Our target is a bacterial GDP-mannose pyrophosphatase. The site we are looking at spans a helix and nearby loops, a surface rich in charged side chains.

Here is the target sequence: MSDCRVFQVRRDWSVNPLTNLEHDFYCIEAPDWINIIPLTANEEVVMIEQYRHGIEEVTLEIPGGMVDRNETPKEAAPREMFEETGYRAARIVQLGKTRPNPAIQNNWIHTFLARDVRFESEPVFDGTEQTIVRLVPLAQVPALIANGTITHSLVVVAFHWLSLYKEGLIPVS

We start from this antibody Fv: VH: QVQLKQSDAELVKPGASVKISCKASGYTFTRYFIHWVKQKPEQGLDWIGYILPGNGITKYNEKFKDKVTLTADKSSSTASMHLNSLTSEDSAVYFCKRELAEFYYWGQGTTLTVSS VL: DILMTQSHKFMSTSVGDRVSITCKASQDVSAFLAWYQQKPGRSPKVLIYSAISRATGVPDRFTGSGSGTDFTLTISNVQSEDLTDYFCQQDYRYPFTFGVGTKLELK

Predicted structure:
Amino acid sequence: MSDCRVFQVRRDWSVNPLTNLEHDFYCIEAPDWINIIPLTANEEVVMIEQYRHGIEEVTLEIPGGMVDRNETPKEAAPREMFEETGYRAARIVQLGKTRPNPAIQNNWIHTFLARDVRFESEPVFDGTEQTIVRLVPLAQVPALIANGTITHSLVVVAFHWLSLYKEGLIPVS
Amino acid sequence: QVQLKQSDAELVKPGASVKISCKASGYTFTRYFIHWVKQKPEQGLDWIGYILPGNGITKYNEKFKDKVTLTADKSSSTASMHLNSLTSEDSAVYFCKRELAEFYYWGQGTTLTVSS
Amino acid sequence: DILMTQSHKFMSTSVGDRVSITCKASQDVSAFLAWYQQKPGRSPKVLIYSAISRATGVPDRFTGSGSGTDFTLTISNVQSEDLTDYFCQQDYRYPFTFGVGTKLELK
């Protein structure tokens, strides 16, 4: 499978800059991703339960998705949040970006925070995926990570970004 | 490069209907709401409603529910506002806009004049 | 409906002055407030979103303040191109509503 609608597989011939050795390997080309922590005025996280085909399980996650071709990550974040949860924010803050899997993927995931989010309407579904919205007190998230309720690595990383932000360690732009 | 280009000014008679269009470019038309706003110089601005082009979901300000019908054509990336039973009170400049979070994009406006 | 009130329809000022335009919401709108500038014959241009955040490309002489029900747009060092119309909008609850505007005029 080389073109799977949302990513492509390519073969690279490259040089390892640490060893100067040449080697081929396969790479997944994907658009950049986003996720976003939607935080209500009452310090609740607007999370989603979503079925993940790769593990055939329902997971507890935060909203996220792919950046469209003619779209910035900062535009995509509130769009995905609204589509998946029905919540809006007046503004968002970029917390940072990380590599989902630099061993085989060439993309970034950009993580955002939305404060004082407000419920607008039911989520917008395209008929292939359905999410269930859960309001989770932010204070409970560390326990949910520690006990294995939250298992998606990029969700765990997003809450680590939030911790750094709360400690004043992320430059505001 | 997000652009919203509206149709030309209209001069129409009372009792007629009119369609004002808004052609979108520079983004995925189906994934963002298009809002419509009415502006009269001395009465300010009124929010008319929105449409999500991807699935046709609409919401209307109650003031305009019986006056306005919002549609979208995915193939031409064009949102349209239909106004019926026109009176002089419908004379205004009408705007489409795409608005979410900190991103605001306005069309140039379409002047509608209802005159006998 | 949430009523947005701008107490002055007209305000007189001079180039170089500091002026403050107020907007009061009839209900709490949190930070869901935008300030617009509109020149004659043009579409509105957003200056401030989320009550306090300056939109891209807007000069730093424009600042927004307030939350909840009381909001202020402040223009420091007024320029001749600033002598036009300003209005607020809440996007907290449908129907979204606008202030009737404040026209800034040369004294």

Residues are numbered sequentially along each chain, without an antibody numbering scheme. The heavy chain covers the target's helix, from Lys74 to Glu83, and the acidic loop before it. The light chain meets the target's Arg88, Arg91, Arg118 and Glu120. Every structure and outcome you will see is computed from a predicted interface rather than measured. Each mutant is built on the running best, which it replaces only if it ranks higher.

## Mutant 1

With heavy-chain F33L and A101I, the antibody likely ranks below the starting design in predicted binding. Ile101 keeps alanine's contact with the target's Pro78 and reaches its Arg91 and Ile92, but light-chain Tyr49 loses that same arginine. Meanwhile, Leu33 only grazes target Phe82, where the original ring packed. The lost aromatic contacts may outweigh the added reach.

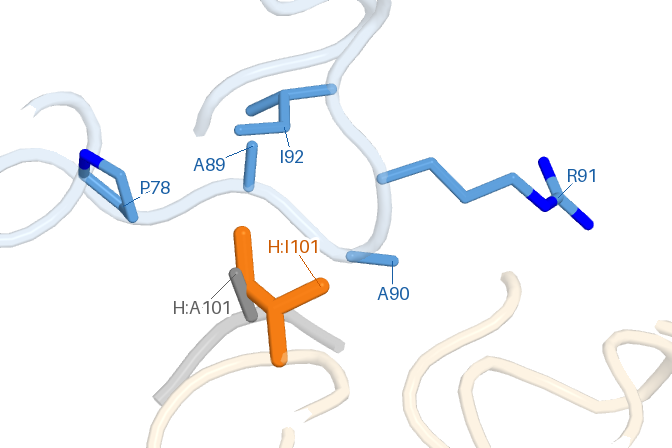
Heavy-chain A101I, with the old side chain gray and the new one orange, sits near target Pro78, Arg91 and Ile92 in blue. In every panel, a dashed line is a polar contact in that particular model; the text counts only contacts that most of the models share.

## Mutant 2

In terms of predicted binding, heavy-chain R31L and Y32R with light-chain F32V are a large step backward. The antibody cannot be placed reliably, so we reason from the old contacts. Heavy-chain Arg31 forms salt bridges with target Asp68, Glu80 and Glu83, which leucine cannot do. Y32R puts a positive charge beside target Arg79, and F32V removes a ring lying against target Arg88 and Arg118.

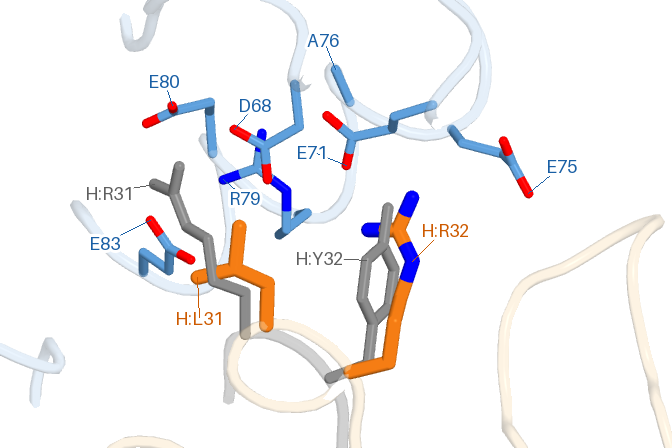
Heavy-chain R31L and Y32R are overlaid on the earlier pose, near target Asp68, Arg79, Glu80 and Glu83.

## Mutant 3

The heavy-chain F33I and E102V mutant's predicted affinity falls sharply, and its pose is uncertain. In the running best, Glu102 pairs with target Lys74, while Phe33 rests against target Phe82. Giving up the charge pair, the ring or both could explain the fall.

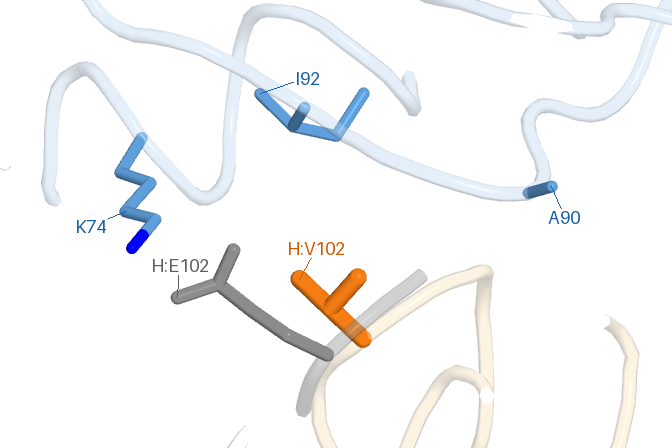
Heavy-chain E102V appears with target Lys74, Ala90 and Ile92.

## Mutant 4

Next we evaluate heavy-chain Y32L and L52E with light-chain F96L, which are predicted to hurt binding badly. No dependable pose emerges. Leucine cannot supply Tyr32's hydrogen bond to target Glu71, and Glu52 would bring a charge to a hydrophobic contact with target Val124. The original light-chain Phe96 only brushes target Arg88.

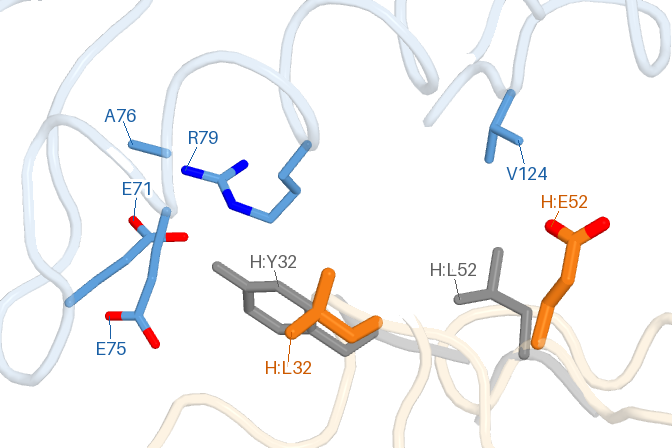
Heavy-chain Y32L and L52E are laid onto the earlier pose, beside target Glu71, Arg79 and Val124.

## Mutant 5

With heavy-chain T28P and light-chain R93D, the antibody is expected to rank above the running best as a binder. Arg93 sits close to the target's Arg118, and aspartate turns that likely repulsion into a salt bridge. Pro28 trades threonine's hydrogen bond to target Asp68 for packing against Asp68 and Glu71, and heavy-chain Arg31 now also packs against that aspartate. We cannot divide the credit, and both changes go forward into the new running best.

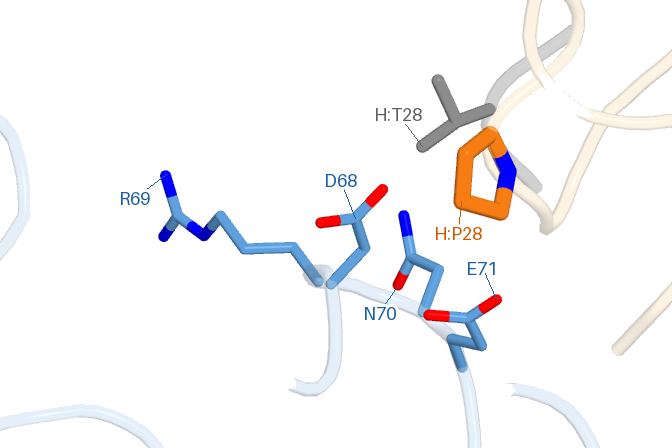
Heavy-chain T28P is shown with the target loop from Asp68 to Glu71.

## Mutant 6

For modelled binding, heavy-chain Y32F with light-chain Y49H and Y92S is a major setback, leaving no trustworthy pose. Phe32 keeps the ring but lacks the hydroxyl for bonding to target Glu71. The light-chain changes replace tyrosines lying against target Arg91 and Arg118 with smaller residues, which probably cover those long side chains less well.

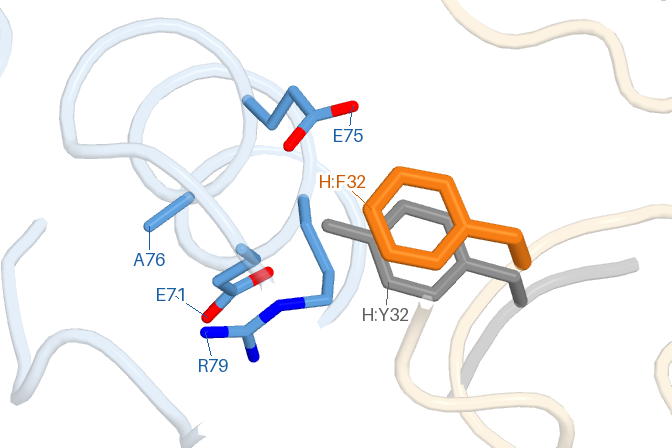
Heavy-chain Y32F appears with target Glu71, Glu75 and Arg79.

## Mutant 7

With heavy-chain N55W and R98K plus light-chain S50Y, computed affinity drops steeply, and the pose is unresolved. Ser50 fits against target Ala90 and Arg91, where tyrosine may be too bulky. Lys98 keeps the charge but may not reproduce arginine's salt bridge to target Glu75. Trp55 adds bulk where asparagine hardly reaches target Val124.

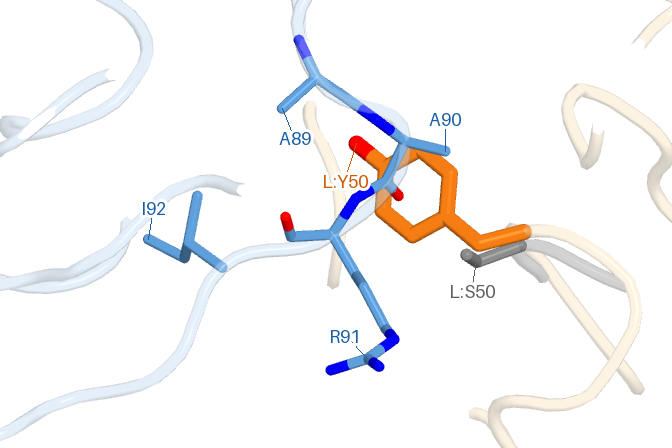
Light-chain S50Y is superimposed on the earlier pose, beside target Ala90 and Arg91.

## Mutant 8

Now we test heavy-chain P28N and L100F, which weaken predicted binding. Asn28 exchanges proline's packing for a hydrogen bond to target Asp68. Phe100 keeps the target's Pro78 but leaves its Arg79 for Phe82 and Arg88. Light-chain Tyr49 and Ser50 lose their packing, although Ser50 gains a hydrogen bond to the backbone of target Ala90. Perhaps the larger ring shifts how the antibody sits.

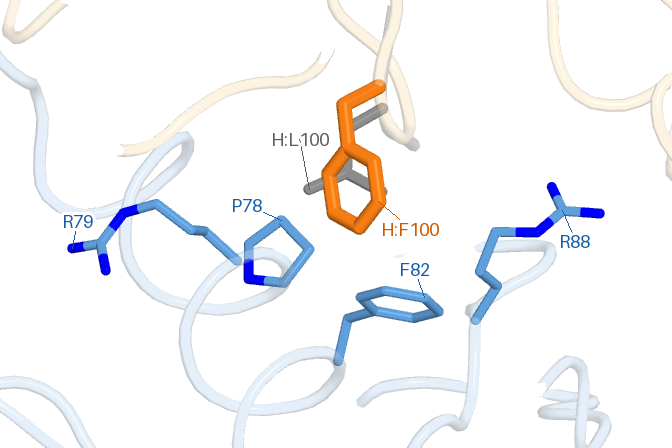
Heavy-chain L100F is drawn with target Pro78, Arg79, Phe82 and Arg88.

## Mutant 9

Carrying heavy-chain Y32Q and L100Y and light-chain Y92H, the antibody ranks far below the running best in predicted binding. Without a reliable pose, we can only suggest causes. Gln32 removes a ring from target Arg79, Tyr100 may crowd the helix at target Pro78, and His92 offers target Arg118 a smaller surface.

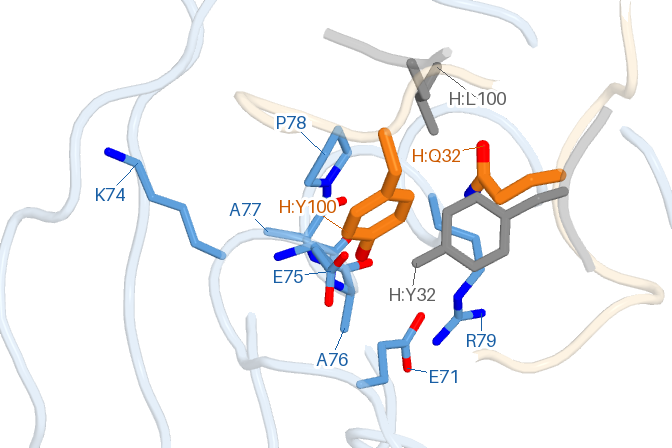
Heavy-chain L100Y and Y32Q are placed on the earlier pose, near target Glu71, Pro78 and Arg79.

## Mutant 10

In computed binding, heavy-chain G26Y, P28K and R31H amount to a large loss, and the placement is uncertain. Histidine is shorter than arginine and mostly neutral, so it probably cannot sustain the bridges to target Asp68, Glu80 and Glu83. Replacing both a glycine and a proline could also reshape this antibody loop.

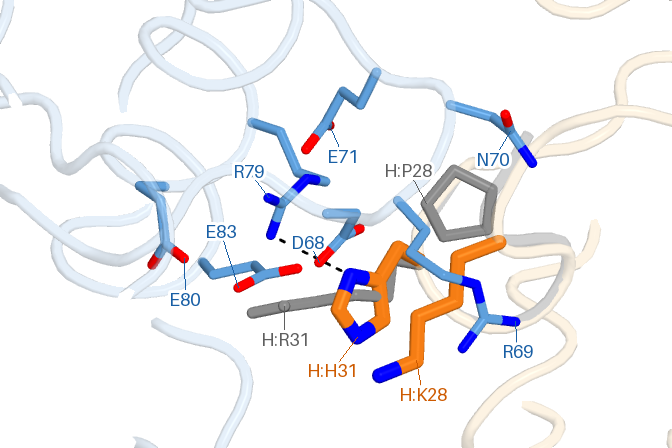
Heavy-chain R31H and P28K appear with target Asp68, Glu71, Glu80 and Glu83.

## Mutant 11

For heavy-chain Y32E and F33I with light-chain S50A, expected affinity decreases greatly. We have no firm pose, but Glu32 would face the target's Glu71 and Glu75, inviting repulsion where tyrosine makes hydrogen bonds. Ile33 again removes the aromatic partner of target Phe82, and Ala50 drops a hydroxyl beside target Ala90.

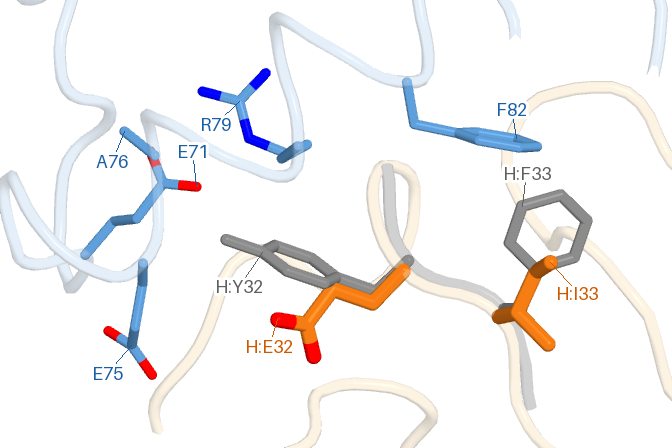
Heavy-chain Y32E and F33I are overlaid on the earlier pose, with target Glu71, Glu75 and Phe82.

## Mutant 12

We turn to heavy-chain R31K, Y32R and A101M, which severely impair modelled binding and give no convincing pose. Lys31 stays positive but lacks arginine's broad guanidinium group, which can engage several carboxylates together. Arg32 beside target Arg79, or the larger Met101 at target Pro78, could equally be responsible.

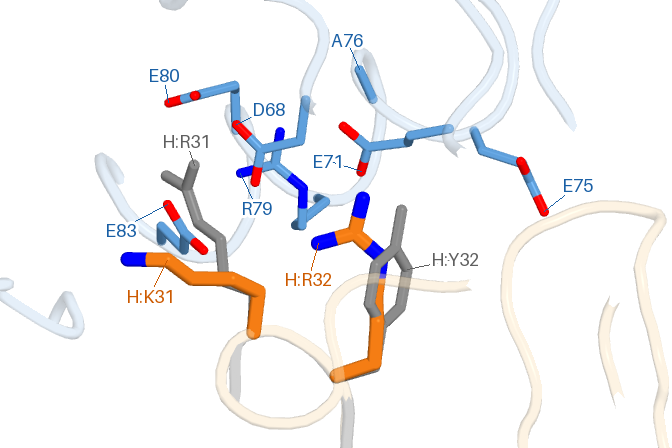
Heavy-chain R31K and Y32R are set on the earlier pose, near target Asp68, Arg79, Glu80 and Glu83.

## Mutant 13

With heavy-chain Y50R and light-chain D93F and F96I, the antibody is predicted to bind better than the running best. Tyr50 scarcely reaches target Glu120, whereas Arg50 forms a salt bridge with it. Phe93 gives up the bridge to target Arg118, light-chain Tyr92 loses a hydrogen bond to that residue, and Ile96 makes no lasting target contact. Heavy-chain Arg31 also loses its added packing against target Asp68.

The new charge pair is the most plausible source of the gain, although no mutant isolates it. Notice that the bridge at light-chain position 93 appears dispensable here. All three changes join heavy-chain T28P in the running best.

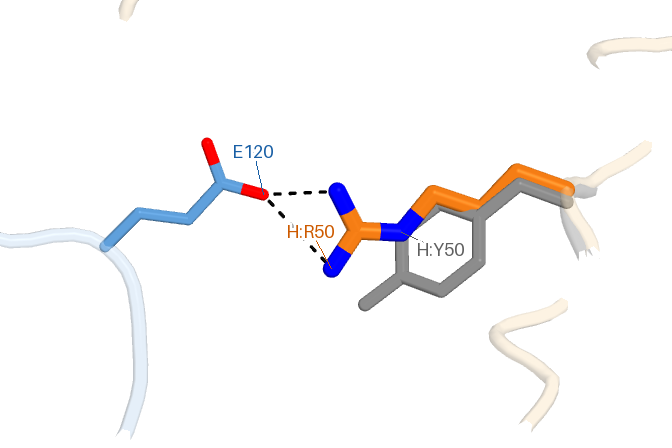
Heavy-chain Y50R is shown with target Glu120.

## Mutant 14

As for predicted binding, heavy-chain R31I with light-chain S53P and Y94P is a long step backward. Ile31 touches target Asp68 and Arg79, but arginine's salt bridges are gone. Pro94 stays against target Glu120 without tyrosine's hydrogen bond, and Pro53 gains packing against target Arg91. Packing seems a poor substitute for these polar bonds, even with the like charge beside target Arg79 removed.

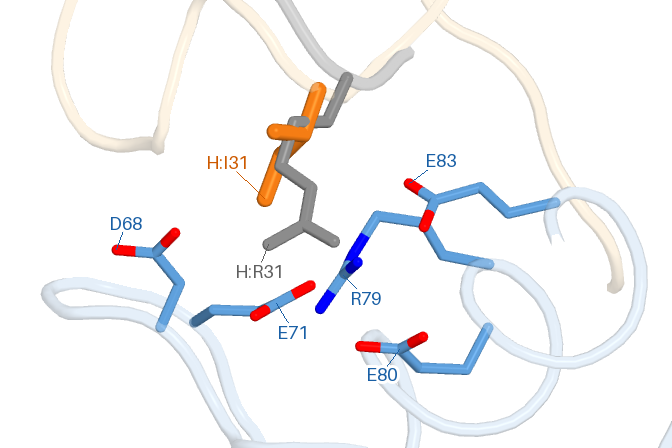
Heavy-chain R31I appears with target Asp68, Arg79, Glu80 and Glu83.

## Mutant 15

The heavy-chain Y27F and A101P mutant's modelled affinity decreases. Position 27 only skims target Asn70 with either ring, while Pro101 loses alanine's contact with target Pro78. Heavy-chain Tyr105 loses its hydrogen bond to target Glu75, and light-chain Tyr49 leaves target Arg91. At target Arg88, heavy-chain Glu99 takes over packing from Leu100, and the like-charged heavy-chain Arg50 comes close. Proline's constrained backbone may be rearranging CDR-H3.

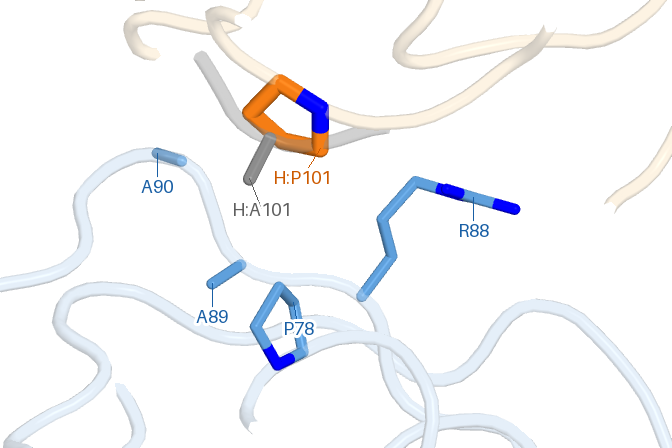
Heavy-chain A101P is drawn with target Pro78 and Arg88.

## Mutant 16

We evaluate heavy-chain Y32W and F33Y with light-chain Y94W, which greatly reduce predicted binding. Trp32 still bonds to target Glu71 but loses the hydrogen bond to the backbone of target Glu75, and heavy-chain Tyr105 loses its bond to Glu75 too. Trp94 touches target Glu120 without a hydrogen bond. Tyr33 still meets target Phe82, and heavy-chain Glu102 gains a bond to the backbone of target Ile92. The contacts only partly explain so large a drop.

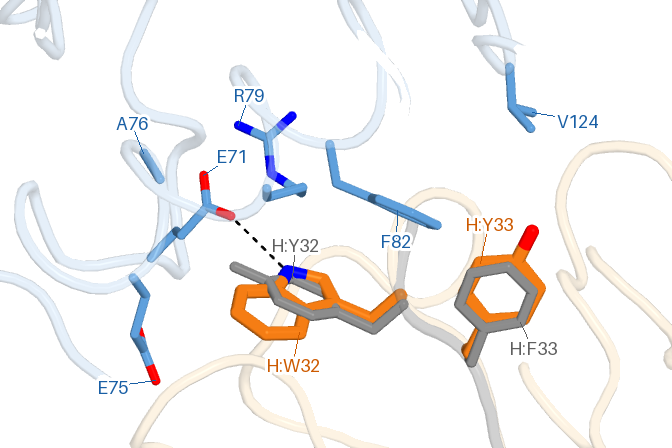
Heavy-chain Y32W and F33Y appear with target Glu71, Glu75, Arg79 and Phe82.

## The overall best

Mutant 13 is our best design, with a confidently modelled interface and predicted binding far better than the start. It carries heavy-chain T28P and Y50R and light-chain R93F and F96I.

Here is its sequence: VH: QVQLKQSDAELVKPGASVKISCKASGYPFTRYFIHWVKQKPEQGLDWIGRILPGNGITKYNEKFKDKVTLTADKSSSTASMHLNSLTSEDSAVYFCKRELAEFYYWGQGTTLTVSS VL: DILMTQSHKFMSTSVGDRVSITCKASQDVSAFLAWYQQKPGRSPKVLIYSAISRATGVPDRFTGSGSGTDFTLTISNVQSEDLTDYFCQQDYFYPITFGVGTKLELK

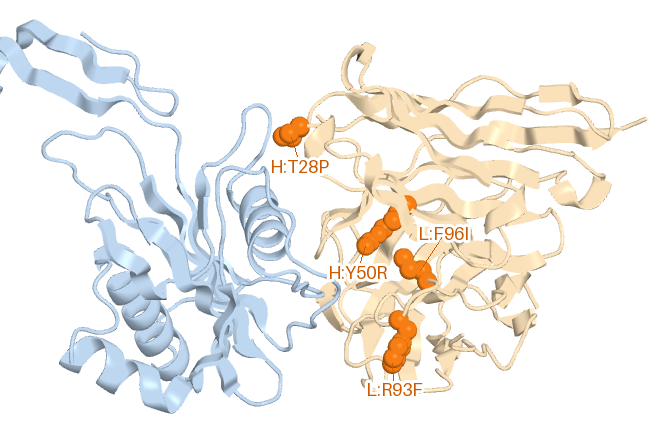
The final complex shows the target in pale blue and the antibody in pale orange, with side chains that differ from the start as orange spheres.

So what does this target want? Every mutant combines changes, so our lessons about single positions are inferences. The predictions favor arginines facing the target's acids: heavy-chain Arg31 at Asp68, Glu80 and Glu83, heavy-chain Arg98 at Glu75, and heavy-chain Arg50 at Glu120. They likewise favor an acid at heavy-chain position 102, opposite target Lys74, and no positive charge at light-chain position 93, beside target Arg118.

They favor tyrosine where packing and hydrogen bonding go together, at heavy-chain position 32 and light-chain position 94. Rings also seem to suit heavy-chain position 33, against target Phe82, and light-chain positions 32, 49 and 92, against the target's arginines. Compact residues fit at heavy-chain Pro28, Leu100 and Ala101 and at light-chain Ser50. The predictions argue against adding bulk at those spots, putting proline at heavy-chain position 101, or replacing heavy-chain Arg31 or Tyr32, even with a close chemical relative.